Q: The target is a YolD-like family protein from Clostridia: MSIQNRAKIFAPCATLKGYEKAIEAKQRIVVDKIELSEETKEFLDMQLNKINNLLLQKKHPIITVVYFQGDNKNIDEKGEYIQFTGMVAKLNVVSRIIQIVEKRIFFDDIYAITGEEIEL

The starting nanobody, numbered sequentially like the target, is: EVQLVESGGGLVQAGESLRLSCAASGSVSNIRRMGWYRQPPGKQREGVAAIDRFDGTVYAESVKGRFAISKANAKNTVYLQMNSLRPEDTAVYYCKVRVGDSAYWGQGTQVTVSS

Folding the sequences together gives this model.
Amino acid sequence: MSIQNRAKIFAPCATLKGYEKAIEAKQRIVVDKIELSEETKEFLDMQLNKINNLLLQKKHPIITVVYFQGDNKNIDEKGEYIQFTGMVAKLNVVSRIIQIVEKRIFFDDIYAITGEEIEL
Amino acid sequence: EVQLVESGGGLVQAGESLRLSCAASGSVSNIRRMGWYRQPPGKQREGVAAIDRFDGTVYAESVKGRFAISKANAKNTVYLQMNSLRPEDTAVYYCKVRVGDSAYWGQGTQVTVSS
């Protein structure tokens, strides 16, 4: 339990910080958005439904999300993939946005979600 | 299924204007971004302008101040107003529409600017 919680909080955050420092030391690297298979989209939808059900039960899971953050200054729709770990604050199925801590992420920009509380 | 219908291309003289339009139809409830790209003769396709659902715009440096992108949300239509056209603007112009995580391309419309 405690080892797993430390790994969720520390390792993903430390990895993201080290990656961000490498990006800051070099110029910003942008890539194309990856279009997901229908099978992957269905899997993500199931994960998001499970998160929504947990929130309806007043449970706020800690998840790790990899998502595409587009650069609106990049006309070719290039951007970067960001890995972020945090507690889910809100999920809105109408606007198709999930909020993790202060980060608001469109469902359509999500590449992958992991977390013990949402394992299918 | 998304269908794109482009119009407005043609042959004009340098200094004149053209207005391109691209109407999207079908499964278009979640349009995230609409844009224009062009392929000049013998060159790779390049971005011209784009507009997102919050009206944020981006332009290629070569067209800033001359071209203006706009949209009509009720019609799911994006426009490109091209002023002060130059021979180097000669290209096939393509509409690109992002719906959800998928991109759709138009068939292209020829714009030819003679000196």

A: All structures and binding effects here are computed, and none has been measured.

Q: The first candidate makes the binder replacements Arg33→Tyr in CDR1, with Ala50→Leu and Phe54→Asn in CDR2. How does it fare?

A: The set is predicted to be deleterious. Neither it nor the starting design has a reliable placement on the target, so contacts offer no explanation. The starting design remains the baseline.

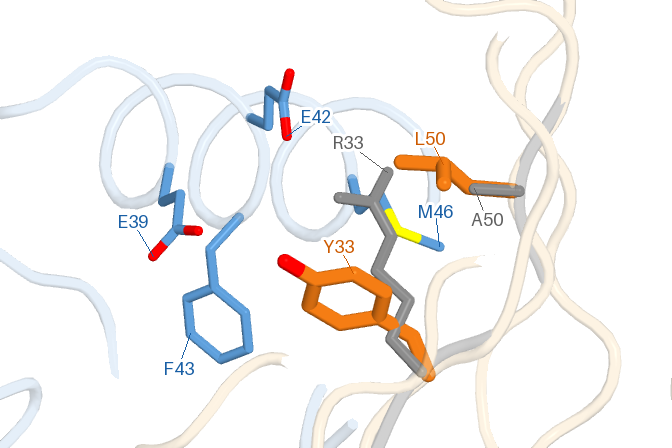
Arg33→Tyr and Ala50→Leu near target Glu39, Glu42, Phe43 and Met46, with the old binder overlaid on the new pose (old side chains gray, new orange, target blue). In every panel, a dashed line is a polar contact in that particular model; the text goes by what most predictions agree on, which may be fewer bonds.

Q: What about Arg98→Ile, Gly100→Lys and Asp101→Gln in CDR3?

A: These are also predicted to be deleterious and are dropped. The pose stays uncertain, and no single replacement can be blamed.

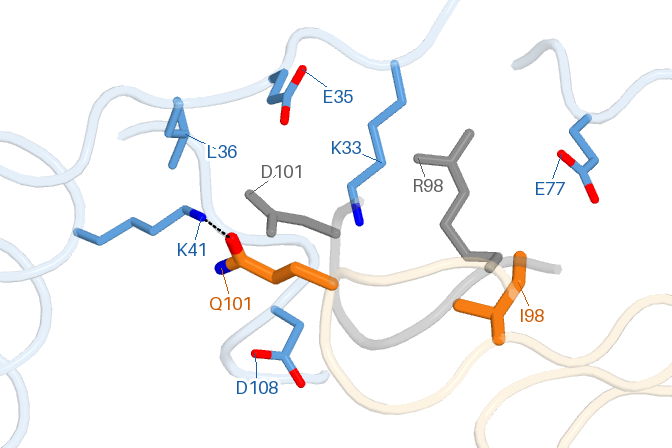
Arg98→Ile and Asp101→Gln near target Lys33, Glu35, Lys41, Glu77 and Asp108.

Q: And Asp52→Lys alone, in CDR2?

A: This charge reversal is predicted to be deleterious, so Asp52 stays. There are no dependable contacts on either side of the change to explain why.

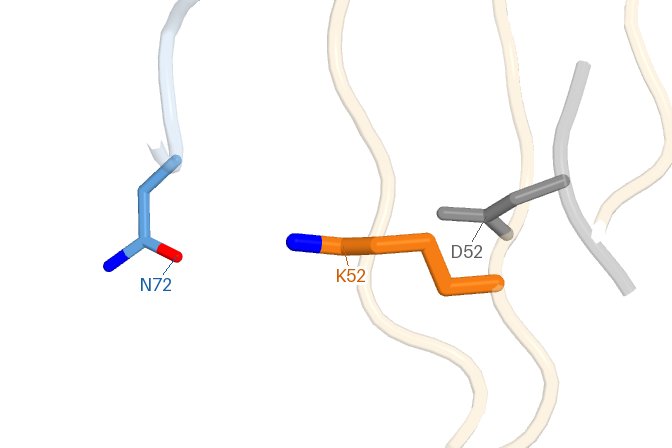
Asp52→Lys beside target Asn72.

Q: What does Gly100→Lys do by itself?

A: It is predicted to be neutral. Where the glycine has no reliable placement, the lysine rests against target Asp108, but also near the positive target Arg96. Favorable contact and repulsion may offset each other. The baseline is unchanged.

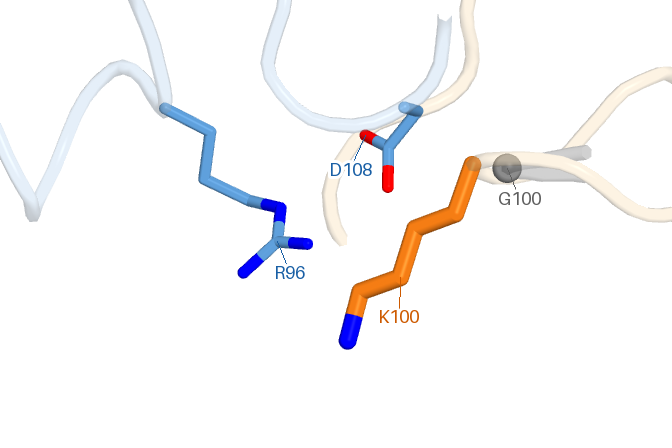
Gly100→Lys with target Arg96 and Asp108.

Q: How does the neighboring Asp101→Glu fare?

A: It is predicted to be deleterious and is not kept. Glutamate lengthens the side chain while preserving its negative charge, and the binder still finds no settled pose.

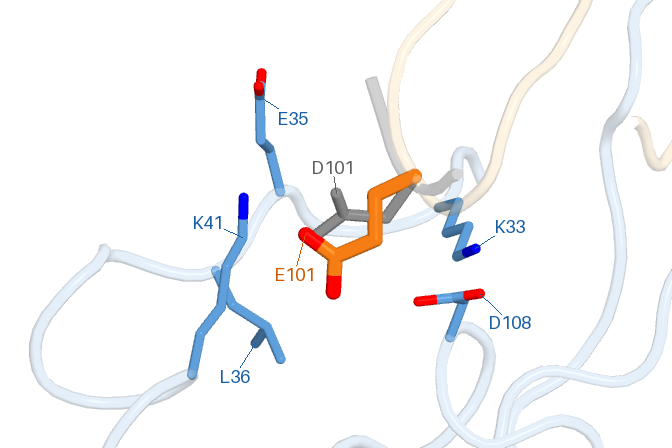
Asp101→Glu near target Lys33, Glu35, Leu36, Lys41 and Asp108.

Q: And Asp101→Ala?

A: This is predicted to be strongly beneficial and becomes the baseline. The previously uncertain binder now has a defined pose, with Ala101 against target Asp108. An acid at binder position 101 probably repels that aspartate, which would explain why alanine helps and glutamate does not.

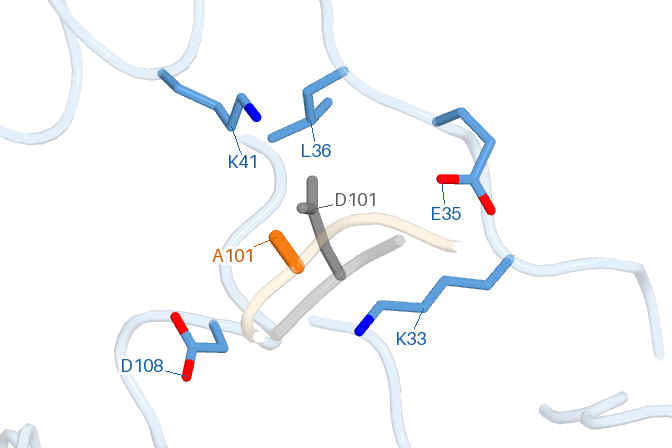
Asp101→Ala near target Lys33, Glu35, Leu36, Lys41 and Asp108.

Q: What happens on adding Tyr59→Ile in CDR2, with Gly100→Lys and Ala103→Leu in CDR3?

A: The combination is predicted to be beneficial, and all three are carried forward. Ile59, like the tyrosine, only grazes target Ile75. Position 100 goes from brushing target Asp108 to lying along target Arg96, despite their like charges. Leu103 trades alanine's backbone hydrogen bond with target Glu35 for packing against it.

Elsewhere, binder Arg32 gains contact with target Phe106, and framework Tyr37 meets target Ile75 and hydrogen-bonds to Asp76. Binder Asn30 loses its hydrogen bond to target Asp108, and binder Lys96 its salt bridge to target Glu77. The added packing may outweigh those losses, but no single replacement earns the credit.

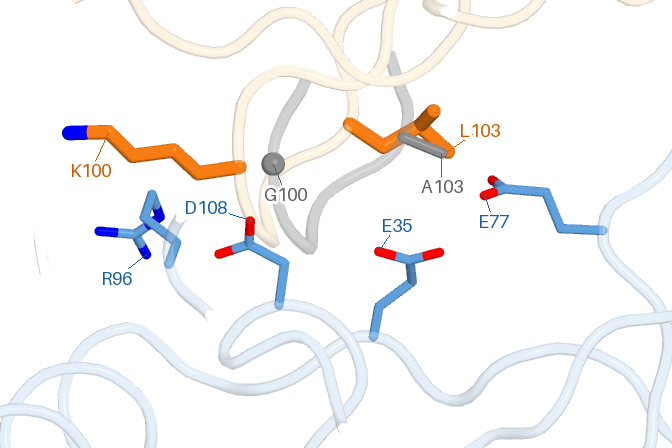
Gly100→Lys and Ala103→Leu with target Glu35, Glu77, Arg96 and Asp108.

Q: What is the effect of Arg33→Gln in CDR1?

A: It is predicted to be strongly deleterious, so Arg33 stays. The arginine hydrogen-bonds to the target backbone at Asn74 and Ile75 and leans on Glu77. With the shorter, uncharged glutamine the pose becomes uncertain, suggesting that this baseline depends on that hold on the target loop.

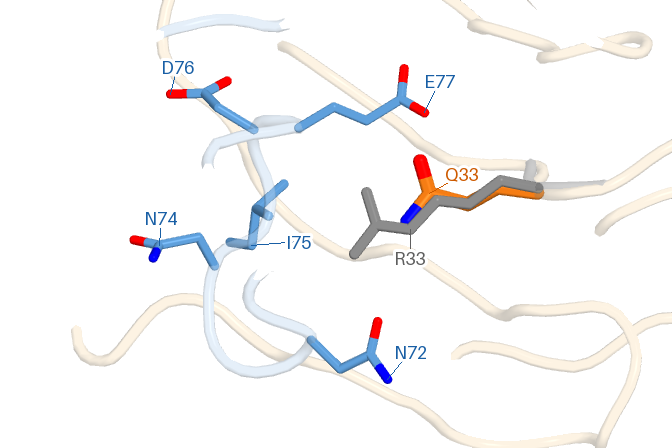
Arg33→Gln, overlaid on the earlier pose, near target Asn74, Ile75 and Glu77.

Q: How about Asn30→Asp in CDR1, with Lys100→Tyr and Leu103→Tyr?

A: Together they are predicted to be strongly deleterious and are discarded. In the baseline, Asn30 skims target Arg96, Lys100 lies against it and Leu103 touches target Glu35. The candidate has no dependable pose. Added aromatic bulk or a more negative charge could be responsible.

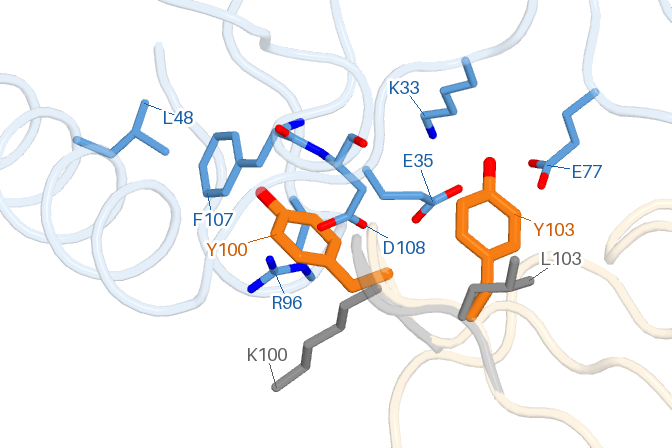
Lys100→Tyr and Leu103→Tyr, overlaid on the earlier pose, near target Glu35, Arg96 and Asp108.

Q: What does Arg98→Lys do in CDR3?

A: It is predicted to be strongly deleterious, and Arg98 is retained. The arginine forms salt bridges with target Glu35 and Glu77, despite target Lys33 nearby. Lysine keeps the charge but leaves the pose unresolved, so arginine's reach and broad guanidinium group probably matter for spanning those acids.

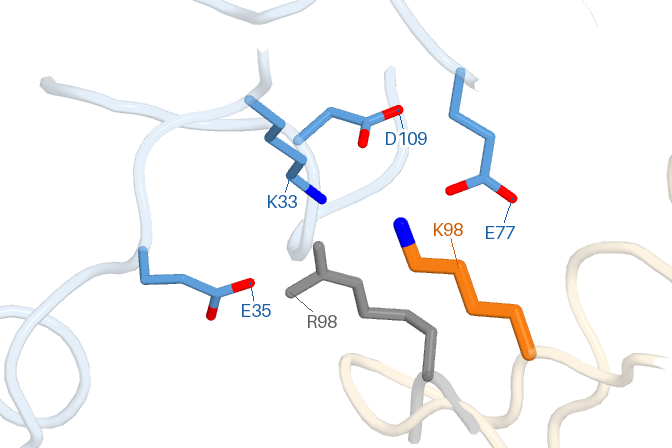
Arg98→Lys among target Lys33, Glu35, Glu77 and Asp109.

Q: And Ser102→Phe in the same loop?

A: This too is predicted to be strongly deleterious and is dropped. Serine hydrogen-bonds to target Lys41, whereas phenylalanine only rests against it. Binder Leu103 also loses target Glu35, while binder Arg32 swaps packing for a salt bridge at target Asp108. The ring seems to cost a polar contact and disturb its neighbor.

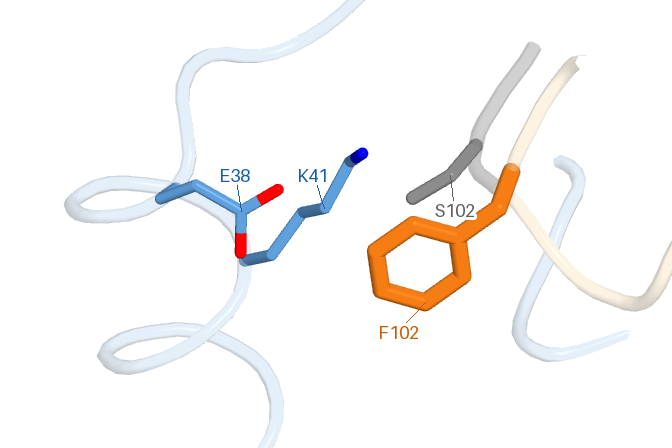
Ser102→Phe beside target Glu38 and Lys41.

Q: What comes of Arg32→Lys in CDR1, with Ile59→Arg and Lys100→Asn?

A: The trio is predicted to be strongly deleterious, leaving the baseline as it is. Arg32, though near target Lys33, lies against Phe106 and Asp108 and forms a salt bridge with Asp109. Ile59 grazes target Ile75, and Lys100 contacts target Arg96. The candidate cannot be placed reliably. Losing the well-connected arginine is a plausible cause, but is not isolated.

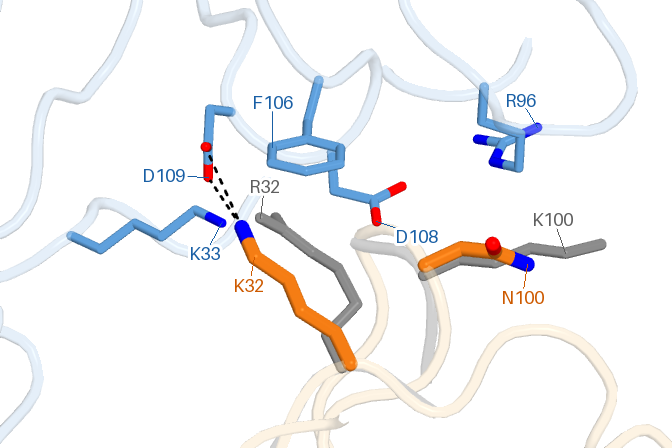
Arg32→Lys and Lys100→Asn near target Arg96, Phe106, Asp108 and Asp109.

Q: And Arg32→Met with Ser102→Tyr and Leu103→Lys?

A: These are likewise predicted to be strongly deleterious and are not kept. No settled pose remains. Methionine cannot reproduce the salt bridge to target Asp109, tyrosine puts a ring where serine bonds to target Lys41, and lysine replaces the leucine against target Glu35. Their shares are unknown.

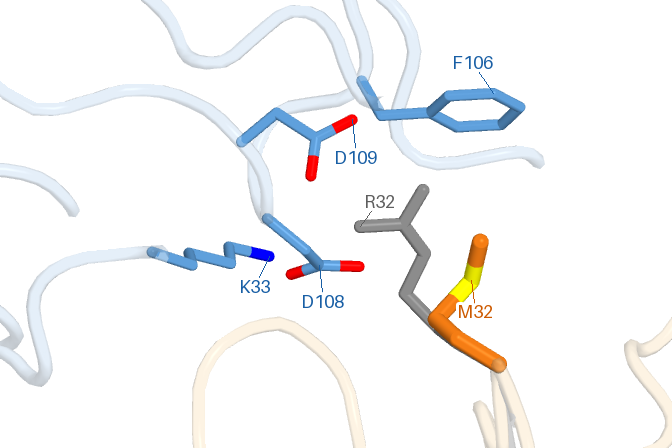
Arg32→Met, overlaid on the earlier pose, near target Lys33, Phe106, Asp108 and Asp109.

Q: What about Arg33→Gln together with Asp52→Lys and Asp55→Ala in CDR2?

A: This set is predicted to be beneficial and becomes the baseline. Gln33 keeps contact with target Glu77 but gives up arginine's backbone hydrogen bonds. Neither aspartate has a steady partner, whereas Lys52 hydrogen-bonds to the target backbone at Asp71 and Asn74, and Ala55 sits against target Asn72. Binder Lys96 regains its salt bridge to target Glu77, and binder Arg32 trades packing for a salt bridge at target Asp108.

Arg33→Gln and Asp52→Lys are each predicted to be deleterious alone, the latter in the starting design, so context matters. Lys52 may take over the grip on the loop, while removing acids may suit that loop's negative charge.

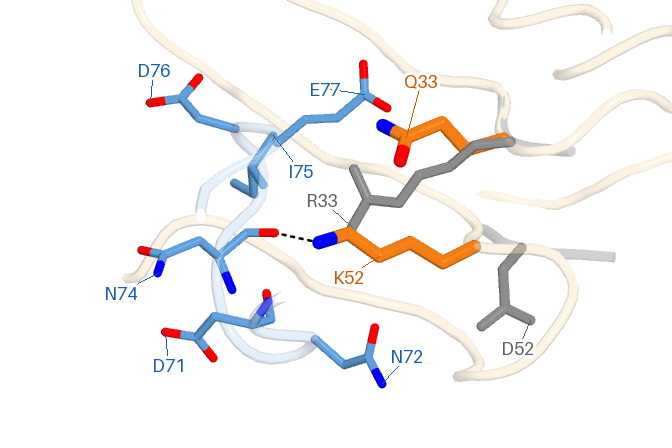
Arg33→Gln and Asp52→Lys near target Asp71, Asn74, Ile75 and Glu77.

Q: How do Lys52→Asp, Lys100→Gly and Ala101→Ser fare?

A: They are predicted to be strongly deleterious and are discarded. The candidate removes the side chains that bond to the target backbone at Asp71 and Asn74 and lie across target Arg96 and Asp108, and it makes position 101, beside Asp108, polar. The pose becomes uncertain. This fits Lys52 covering for the missing Arg33, without proving it.

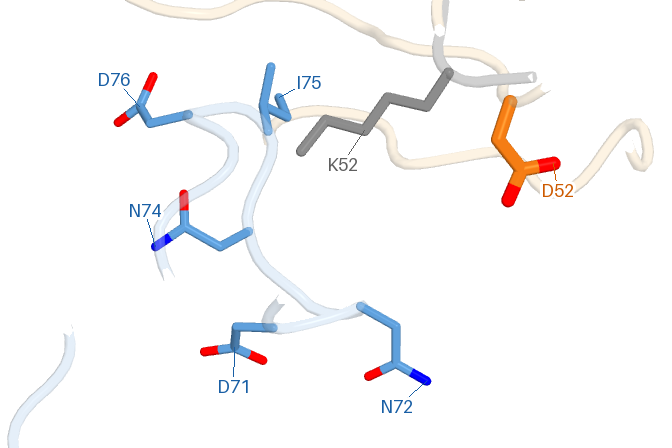
Lys52→Asp near target Asp71, Asn72 and Asn74.

Q: What about Asn30→Gln, Ala101→Arg and Leu103→Lys?

A: The combination is predicted to be neutral, so the baseline stands. Gln30 keeps contact with target Arg96 and adds a hydrogen bond to the target backbone at Val94. Arg101 still touches target Asp108, reaches Lys41 and forms a salt bridge with Asp45, but approaches the positive Arg96. Lys103 turns packing against target Glu35 into a salt bridge. Repulsion and the cost of shedding water may cancel these gains.

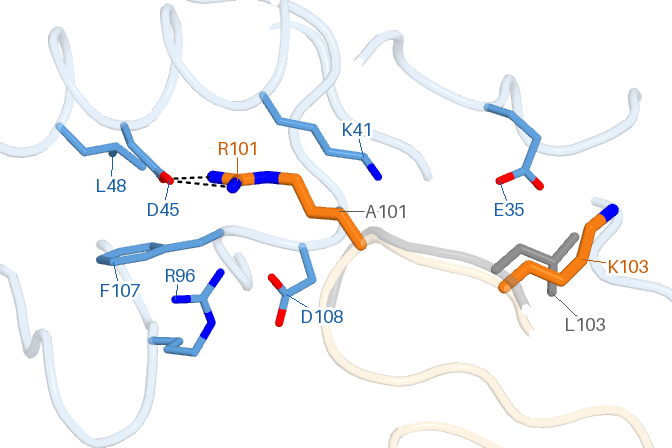
Ala101→Arg and Leu103→Lys near target Glu35, Lys41, Asp45, Arg96 and Asp108.

Q: What does Ala55→Gly do?

A: It is predicted to be deleterious, and Ala55 stays. Contact with target Asn72 disappears, and binder Lys52 loses its bond to the target backbone at Asp71, although binder Ala50 and Val58 gain contacts with target Ile75 and Asn74, respectively. The methyl group probably helps seat CDR2, which glycine may also make more flexible.

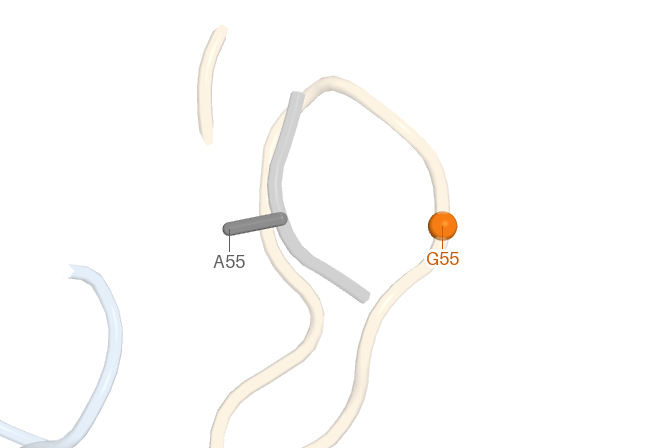
Ala55→Gly, with the old binder overlaid on the new pose and no target residue close enough to draw.

Q: And Asn30→Pro, Ala50→Gly and Ser102→Arg?

A: This group is predicted to be strongly deleterious and is dropped. In the baseline, Asn30 rests on target Arg96, Ala50 brushes target Ile75 and Ser102 bonds to target Lys41. The candidate has no trustworthy pose. Proline and glycine could alter the backbone, and arginine could repel Lys41, but these effects cannot be separated.

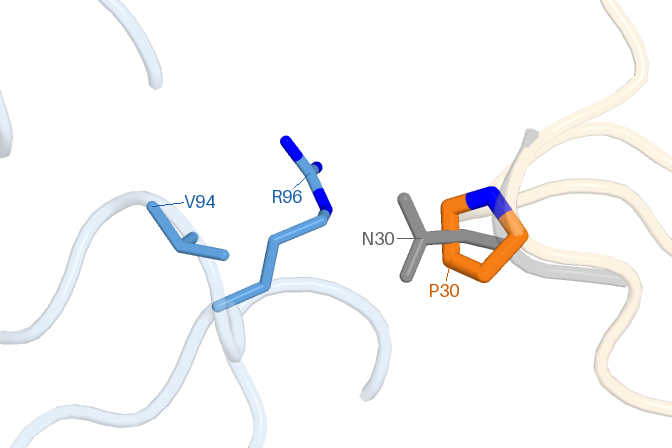
Asn30→Pro, overlaid on the earlier pose, near target Val94 and Arg96.

Q: What happens with Arg32→Gly, Ala55→Val and Val58→Asn?

A: They are predicted to be strongly deleterious and are not adopted. Glycine removes Arg32's salt bridges to target Asp108 and Asp109 and its contact with Phe106. Valine adds bulk where alanine meets target Asn72, and asparagine replaces a nonpolar contact with target Lys73 and Ile75. Any of these could underlie the loss of a defined pose.

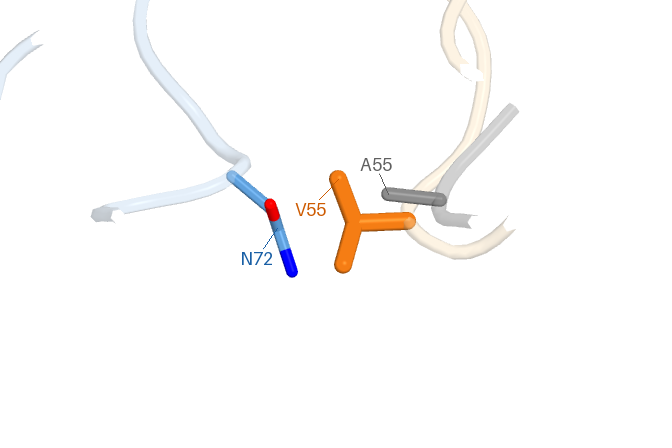
Ala55→Val, overlaid on the earlier pose, beside target Asn72.

Q: Which design is best overall?

A: It carries Arg33→Gln, Asp52→Lys, Asp55→Ala, Tyr59→Ile, Gly100→Lys, Asp101→Ala and Ala103→Leu, and is predicted to bind far better than the start, with a confidently modelled interface: EVQLVESGGGLVQAGESLRLSCAASGSVSNIRQMGWYRQPPGKQREGVAAIKRFAGTVIAESVKGRFAISKANAKNTVYLQMNSLRPEDTAVYYCKVRVKASLYWGQGTQVTVSS

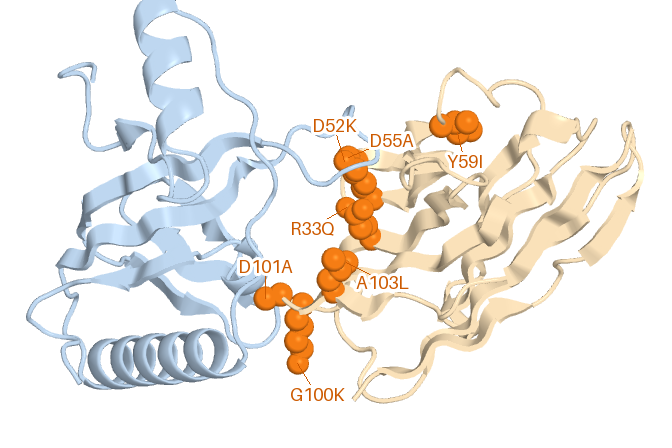
The final complex, with the target pale blue, the binder pale orange and side chains that differ from the start as orange spheres.

Q: What does this target want from a binder?

A: The predictions favor positive side chains facing its acids: binder Arg98 at target Glu35 and Glu77, binder Lys96 at Glu77, and binder Arg32 at Asp108 and Asp109. The target loop from Asp71 to Glu77 favors a long, positive hydrogen-bond donor to its backbone, either Arg33 or Lys52. Binder Ala55, Val58 and Tyr37 also pack along that loop, while binder Phe54 meets target Phe106.

In CDR3, the predictions favor alanine at 101 and serine at 102, facing target Asp108 and Lys41. Lys100 and Leu103 add packing, though their individual value is unresolved. They disfavor an acid at 101, an aromatic ring at 102, lysine at 98, glycine at 55, and removing Arg33 without another hold on the target loop. Every candidate replacing Arg32 is also predicted to be deleterious, though always alongside other replacements.